# Shaping a minibinder for a phosphotransferase IIB subunit

An exposed protein surface that mixes oily and charged groups poses a double problem: a partner must cover the hydrocarbon closely without stranding polar groups away from water. The target here, the IIB subunit of a mannose/fructose/N-acetylgalactosamine phosphotransferase system (PTS) from the Terrabacteria group, presented such a surface across helices and neighbouring loops.

Target sequence: MIVQVRLDERLIHGEVTTKWLSHLKATHIVVVNDAMANDKFQRNLLKMSVPTNYKCLILSVEKAIDILNDTRSEKLAIFVVVRNPQDLLTLVENVPSINEVNIANFGYLVKADVENKTMINRCLSLDEDDIRCIRLVQEKVPNNYHQVLSDTQKINIKI

Starting binder, a three-helix protein of 63 residues: SALERIFRLLIALGGARFVRRVHEAYLRKYGSDEEDAEDVRILKEAFRLYLRWARENGRENED

Backbone model:
Amino acid sequence: MIVQVRLDERLIHGEVTTKWLSHLKATHIVVVNDAMANDKFQRNLLKMSVPTNYKCLILSVEKAIDILNDTRSEKLAIFVVVRNPQDLLTLVENVPSINEVNIANFGYLVKADVENKTMINRCLSLDEDDIRCIRLVQEKVPNNYHQVLSDTQKINIKI
Amino acid sequence: SALERIFRLLIALGGARFVRRVHEAYLRKYGSDEEDAEDVRILKEAFRLYLRWARENGRENED
């Protein structure tokens, strides 16, 4: 079962990710990013940044869709992390079992120098295509919110 | 370069305290076993450069 899909441009966000894993009672973390999946150095580093009591997979978007749709994944508590709104939308469109989305952090590391962005708050700075993708995600997944830290309030964010 | 990409990822992961814990876990797993020496060498160098940078910039106790 996918317990949450989190949009976070940092992917593994220090102790924030570990606290989310504990809060969600996750057993597996799946990081979905083509560049990370195809770079053995970065993949190794990401795996090492997750406590060893969790299973950590670093997958391309295509492989993640395949694995997350496999019925053997239904018994697991899977925390999914994706870097950008475009990949988030692709997952949501192709993985029907995604029922909860956290729109947490994007636009201050990736696309930091991109012009014509809407600053939603200190964690979300979005260009027009980011907004388009997130709106489509919100339409497909009614249980969506903005929550950076696991011990803070969920914010109902209208993009 | 690989070193630059890895350094950027270390910056994204968190502060120096978190990175030091990851580095220690890495050394426990890949200590002096050199079968994949290139990969291990590059990651060790990236950790060393990051931690030196954090110390030189007064950031070694962050996060």

All structures and effects on binding described here were computed, and none was measured. Each variant was made from the parent sequence, meaning the best design up to that point, and was compared with it.

## His23→Phe/Tyr26→Phe

Both swaps lay in the binder's second helix, where His23 had no steady target contact and Tyr26 rested against the target's Met48. The pair strengthened predicted binding and was carried forward.

Phe26 still met Met48, Phe23 found no partner, and binder Lys29 lost its contact with Met48. Removing a hydroxyl may have suited the nonpolar methionine, or Phe23 may have firmed the bundle, but the effects were not separated.

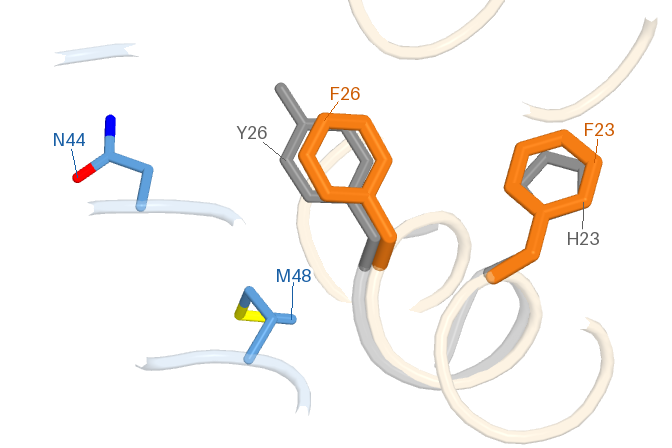
Tyr26→Phe and His23→Phe are shown with target Asn44 and Met48, with old side chains gray, new ones orange and target residues blue. Only one of the repeated predictions is pictured each time, with dashes for its possible hydrogen bonds; the text counts only contacts that most of the models share.

## Leu9→Ile/Val22→Thr

Leu9, in the binder's first helix, touched target Met36, Gln42, Leu45 and Leu46, while Val22, in the second, touched target Met48 and Ser49. Against the parent sequence, modelled binding was far weaker, and the variant was dropped.

The binder could no longer be placed reliably. Isoleucine branches nearer the backbone than leucine, and threonine puts a hydroxyl where valine has a methyl, so either might have disturbed a close hydrophobic fit.

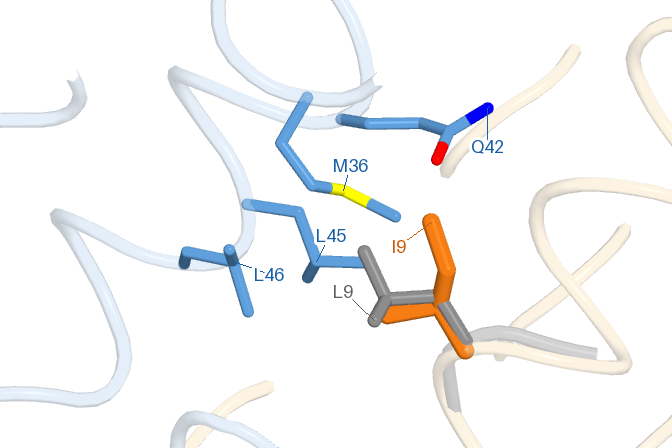
Leu9→Ile is shown with target Met36, Gln42, Leu45 and Leu46.

## Phe7→Asp/Phe26→Tyr

Binder Phe7, in the first helix, made no lasting target contact, whereas Phe26 lay against target Met48. These swaps were predicted to reduce affinity greatly and were not kept.

No dependable binding geometry emerged. Since the starting design had accommodated Tyr26, suspicion fell on Asp7, a charged residue with poor helix propensity that might have unsettled the fold, although it was never tested alone.

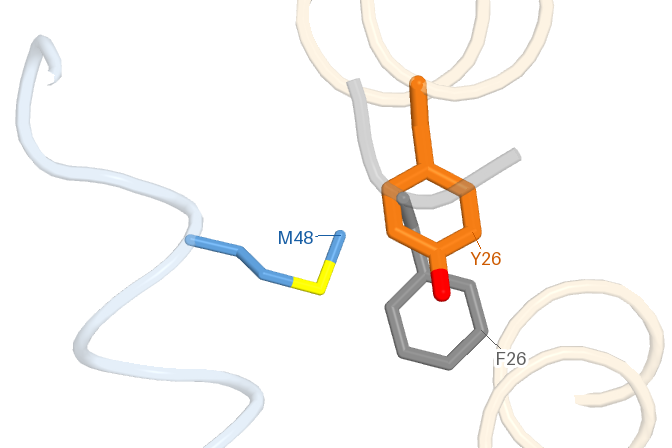
Phe26→Tyr is shown beside target Met48.

## Arg20→Glu/Asn61→Asp

Neither Arg20, in the binder's second helix, nor Asn61, in its tail, touched the target steadily. Taken together, the swaps appeared to favor binding in the prediction, and both entered the parent sequence.

The new residues also stayed out of steady contact, though binder Lys29 regained target Met48. The added negative charge may have altered long-range electrostatics or helix stability, but direct contacts explained little.

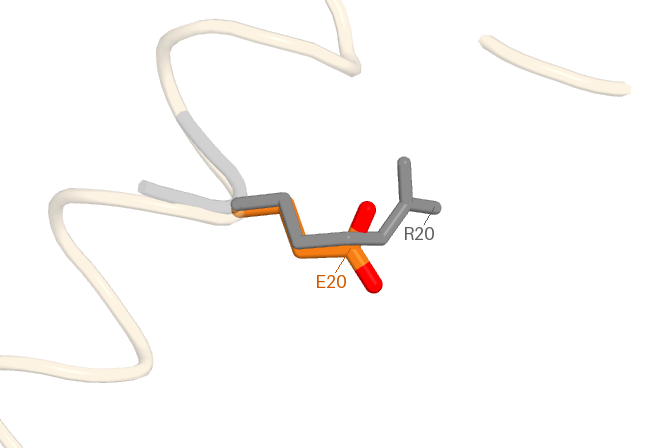
Arg20→Glu is shown, with no target residue near enough to draw.

## Ala12→Asn/Leu43→Ala

Ala12, in the binder's first helix, sat against target Arg10, and Leu43, in the third, against target Phe41. The swaps left predicted binding about as it was, and the parent sequence stood.

Asn12 only grazed target Arg10, Ile12, Arg83 and Leu109. Ala43 still reached Phe41, as binder Ile6 and Phe26 now did, while binder Leu9 lost target Leu46. Repacking around Phe41 may have offset the shorter side chain.

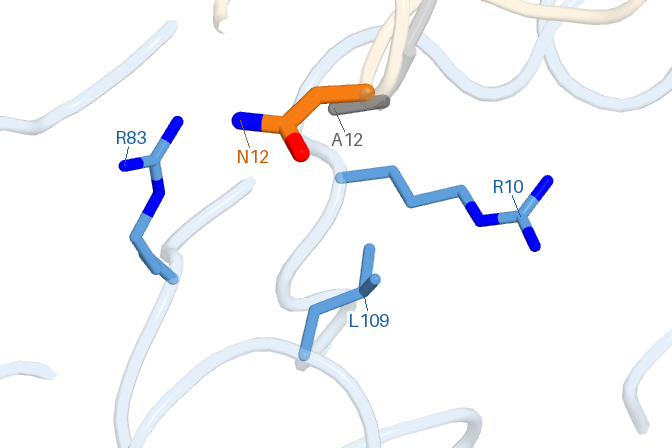
Ala12→Asn is shown with target Arg10, Arg83 and Leu109.

## Glu35→Asp

Glu35 occupied a binder loop and had no regular partner on the target. The variant and the parent sequence were roughly equivalent in computed binding, so Glu35 stayed.

Asp35 was likewise unengaged. Shortening a side chain outside the interface while preserving its charge probably changed little that the target could sense.

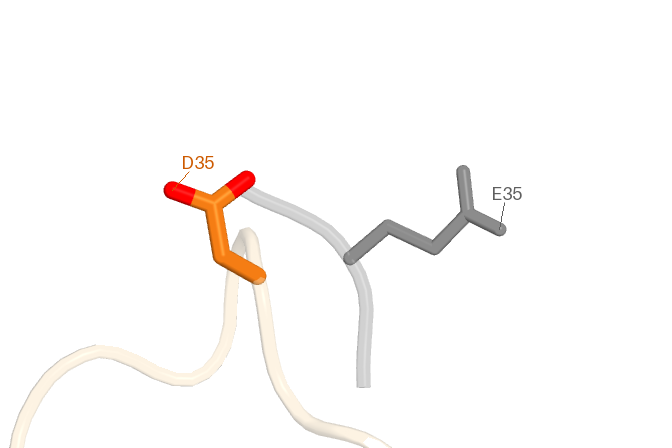
Glu35→Asp is shown, with no target residue within drawing range.

## Val22→Gln

In the parent sequence, Val22 of the second helix contacted target Ser49. Glutamine was predicted to reduce affinity sharply and was rejected.

The complex had no well-defined arrangement. Together with the earlier threonine variant, this suggested that position 22 needed a compact, nonpolar side chain, since an amide is costly to bury without hydrogen-bond partners.

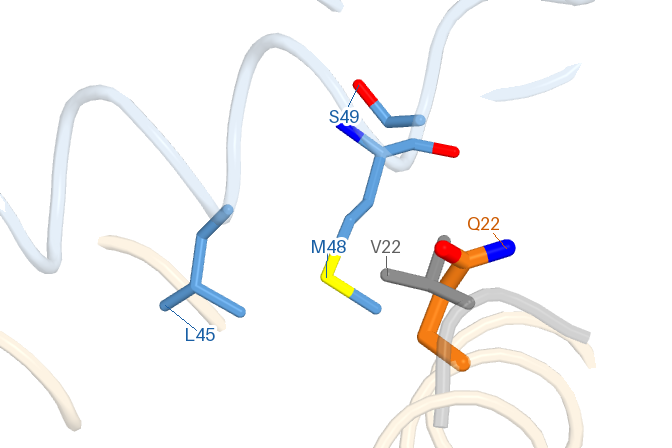
Val22→Gln is shown with target Leu45, Met48 and Ser49.

## Phe26→Leu

The ring of binder Phe26 lay against target Met48. Taken on its own, the swap to leucine appeared to disfavor modelled binding strongly, and phenylalanine was retained.

The binder's placement became uncertain. Hydrophobicity alone seemed insufficient: a broad aromatic face pairs well with methionine's polarizable sulfur, and leucine offers neither that face nor the same reach.

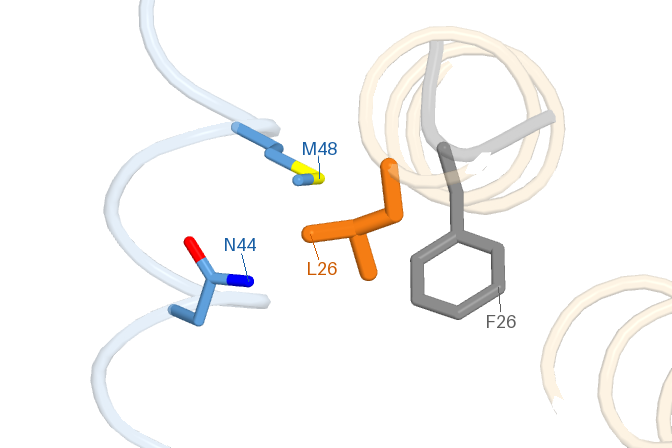
Phe26→Leu is shown with target Asn44 and Met48, the variant laid onto the earlier design's pose.

## Leu13→Phe

Leu13, in the binder's first helix, touched target Ile12 and shared a backbone-to-backbone hydrogen bond with target Gly14. The swap greatly weakened predicted binding and was discarded.

No trustworthy set of contacts could be assigned. The larger, rigid ring may have crowded the target loop and kept the two backbones from pairing.

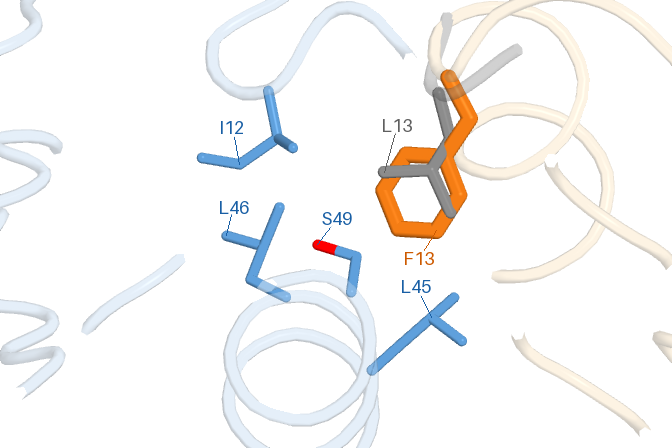
Leu13→Phe is shown with target Ile12, Leu45, Leu46 and Ser49.

## Phe18→Asn/Asp39→Tyr

Phe18, in the binder's second helix, covered target Gly14, Glu15 and Ser49, while binder Asp39, in the third, touched target Phe41. Relative to the parent sequence, computed binding was weaker, and neither swap was kept.

Asn18 reached only Gly14, and Tyr39 stayed against Phe41. Binder Ile6 gained target Phe41 and Gln42, and binder Phe26 gained Phe41. However, binder Arg21 lost its salt bridge to Glu15, and binder Phe47 lost target Leu45. Reduced coverage at position 18 was a plausible cause, though Tyr39 could have contributed.

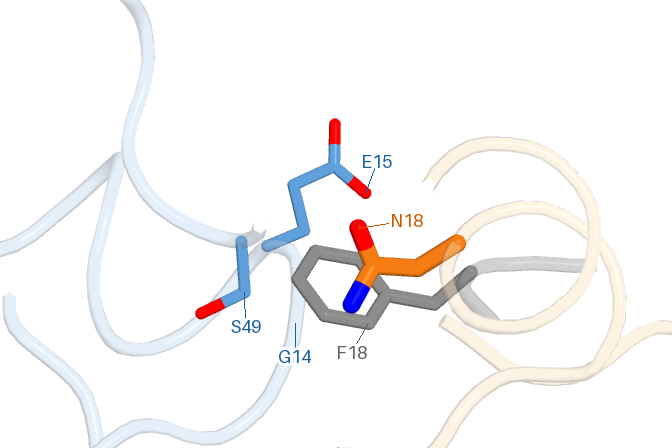
Phe18→Asn is shown with target Gly14, Glu15 and Ser49.

## Lys29→Glu

Lys29, in the binder's second helix, leaned on target Met48. Reversing its charge was predicted to reduce affinity by a wide margin, so lysine remained.

Glu29 merely brushed Met48. Lysine's long hydrocarbon stem probably covered the methionine better than the shorter glutamate could, and the change of charge may also have mattered.

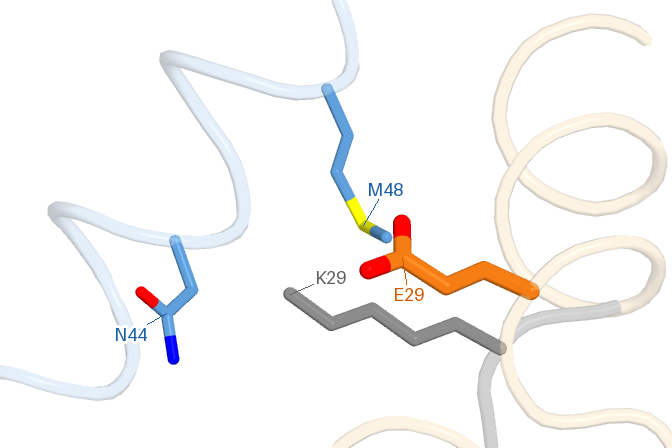
Lys29→Glu is shown with target Asn44 and Met48.

## Leu13→Tyr

This swap replaced the binder leucine that met target Ile12 and hydrogen-bonded through its backbone to target Gly14. By itself, tyrosine appeared to disfavor predicted binding heavily and was not adopted.

As with phenylalanine, the binder found no reliable position. The similar behaviour of both rings pointed to size and shape more than to the hydroxyl.

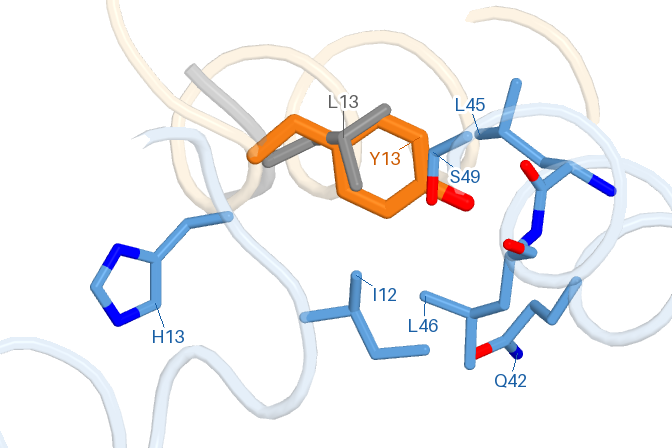
Leu13→Tyr is shown with target Ile12, His13, Gln42, Leu45, Leu46 and Ser49.

## Phe26→Tyr/Lys29→Pro

Binder Phe26 and Lys29 both contacted target Met48 from the second helix. Replacing them severely weakened modelled binding, and the parent sequence was unchanged.

The docking was too uncertain to interpret. Proline lacks a backbone amide hydrogen and may have distorted the helix while also removing lysine's stem, but the tyrosine's share could not be isolated.

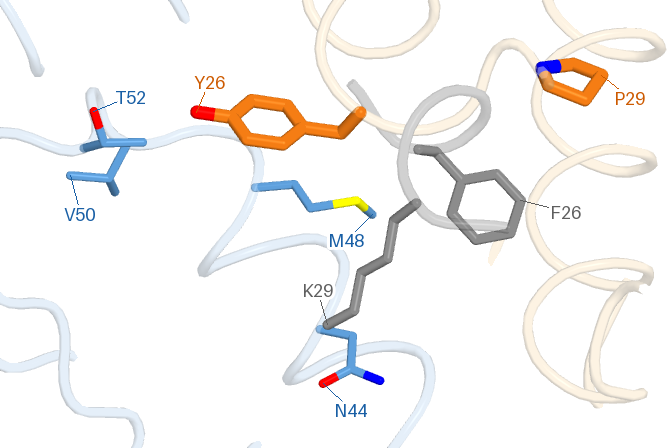
Phe26→Tyr and Lys29→Pro are shown with target Asn44, Met48, Val50 and Thr52.

## Phe18→Tyr/Arg59→Gln

Binder Phe18 lay over target Gly14, Glu15 and Ser49, and Arg59, in the binder's tail, sat near the like charge of target Arg10. Predicted binding was weaker than for the parent sequence, and the pair was set aside.

Tyr18 kept Gly14 and Glu15 and hydrogen-bonded to the backbone of Ser49, while Gln59 had no steady contact. Binder Ala2 and Ile6 gained target Phe41, and binder Leu9 gained target Met36. These seemingly helpful changes did not explain the outcome, although desolvating the hydroxyl may have cost more than its bond returned.

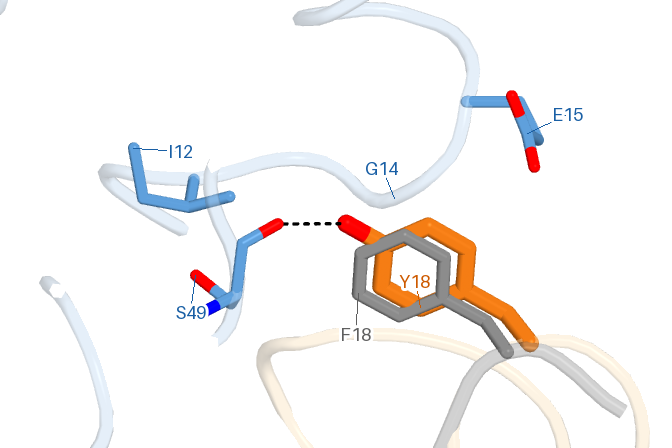
Phe18→Tyr is shown with target Ile12, Gly14, Glu15 and Ser49.

## Asp36→His

Asp36, in the loop between the binder's second and third helices, had no persistent target contact. Histidine was predicted to enhance affinity greatly, and this variant became the parent sequence.

His36 only skimmed target Asn44. Elsewhere, binder Ile6 gained target Phe41 and Leu45, and binder Val22 gained Leu45, while binder Leu9 and Phe47 lost target Leu46 and Leu45, respectively. The benefit was probably indirect, with removal of the carboxylate or a change in the loop letting the helices settle differently.

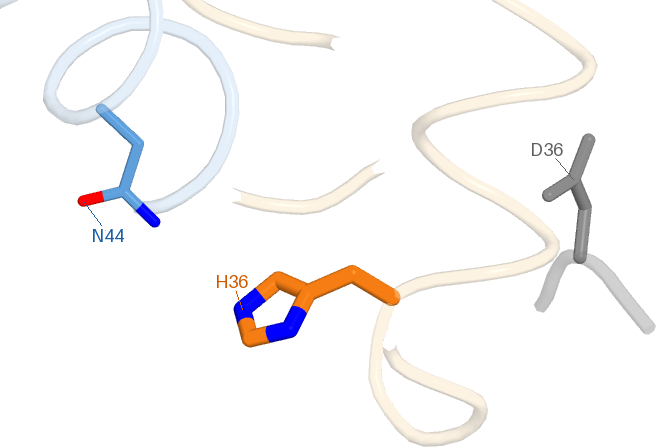
Asp36→His is shown with target Asn44, the old binder laid onto the new pose.

## Tyr30→Leu/Leu43→Ala

Tyr30, in the binder's second helix, touched target Asn44, and binder Leu43 now spanned target Phe41 and Leu45. Jointly, the swaps appeared to disfavor computed binding strongly and were not carried forward.

Leu30 met target Met48 instead, and Ala43 kept only Phe41. Binder Ile6 and Val22 lost Leu45, and Val22 also lost Met48. New contacts from binder Phe47 to Leu45, and from binder Glu62 to target Gly14 and the Glu15 backbone, did not compensate. Ala43 had been tolerated in an earlier pair, which cast suspicion on Leu30, but Leu43 might have become more important in this parent sequence.

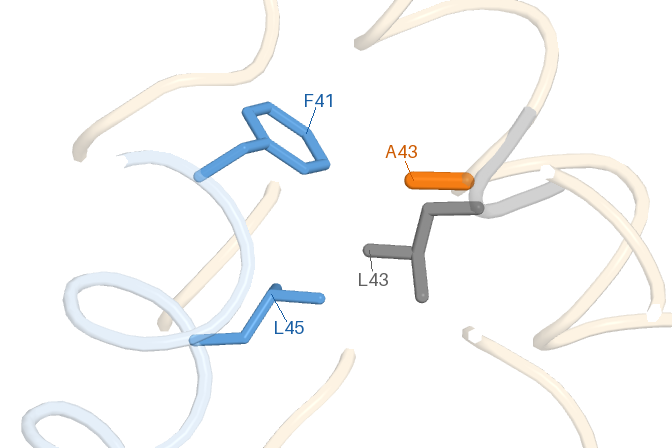
Leu43→Ala is shown with target Phe41 and Leu45.

## The resulting design

The best design overall carried Arg20→Glu/His23→Phe/Tyr26→Phe/Asp36→His/Asn61→Asp. Its interface was modelled with confidence, and its predicted binding was far better than that of the starting design.

Final sequence: SALERIFRLLIALGGARFVERVFEAFLRKYGSDEEHAEDVRILKEAFRLYLRWARENGREDED

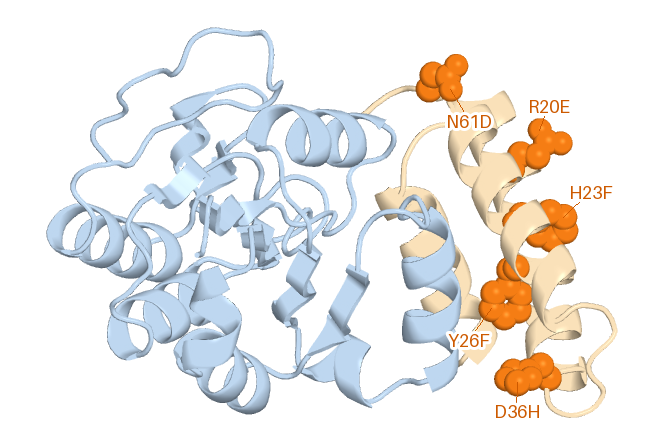
The whole final complex is shown with the target pale blue, the binder pale orange and the side chains that differ from the start as orange spheres.

## What this target asked of a binder

The predictions favored close nonpolar coverage of target Phe41, Leu45 and Met48. Binder Ile6, Leu9, Ile42 and Leu43 supplied much of it from the first and third helices. On the second helix, the preferred residues were a compact valine at 22, an aromatic phenylalanine at 26 and a long-stemmed lysine at 29, with Tyr30 beside target Asn44.

Around target Gly14, the predictions favored leucine at binder position 13 and, less certainly, phenylalanine at 18. Polar anchors completed the modelled interface: the backbones of binder Ala12 and Leu13 hydrogen-bonded to target Arg10 and Gly14, and binder Arg5 and Arg21 formed salt bridges with target Asp39 and Glu15. The binder's periphery mattered too, with histidine preferred to aspartate at 36, and Glu20 and Asp61 favored as a pair.

The binder residues most clearly disfavored were aromatic rings at 13, glutamine at 22, leucine at 26 and glutamate at 29. Paired swaps also cautioned against aspartate at 7, proline at 29, polar groups at 18, Ile9 with Thr22, and trimming positions 30 and 43 together.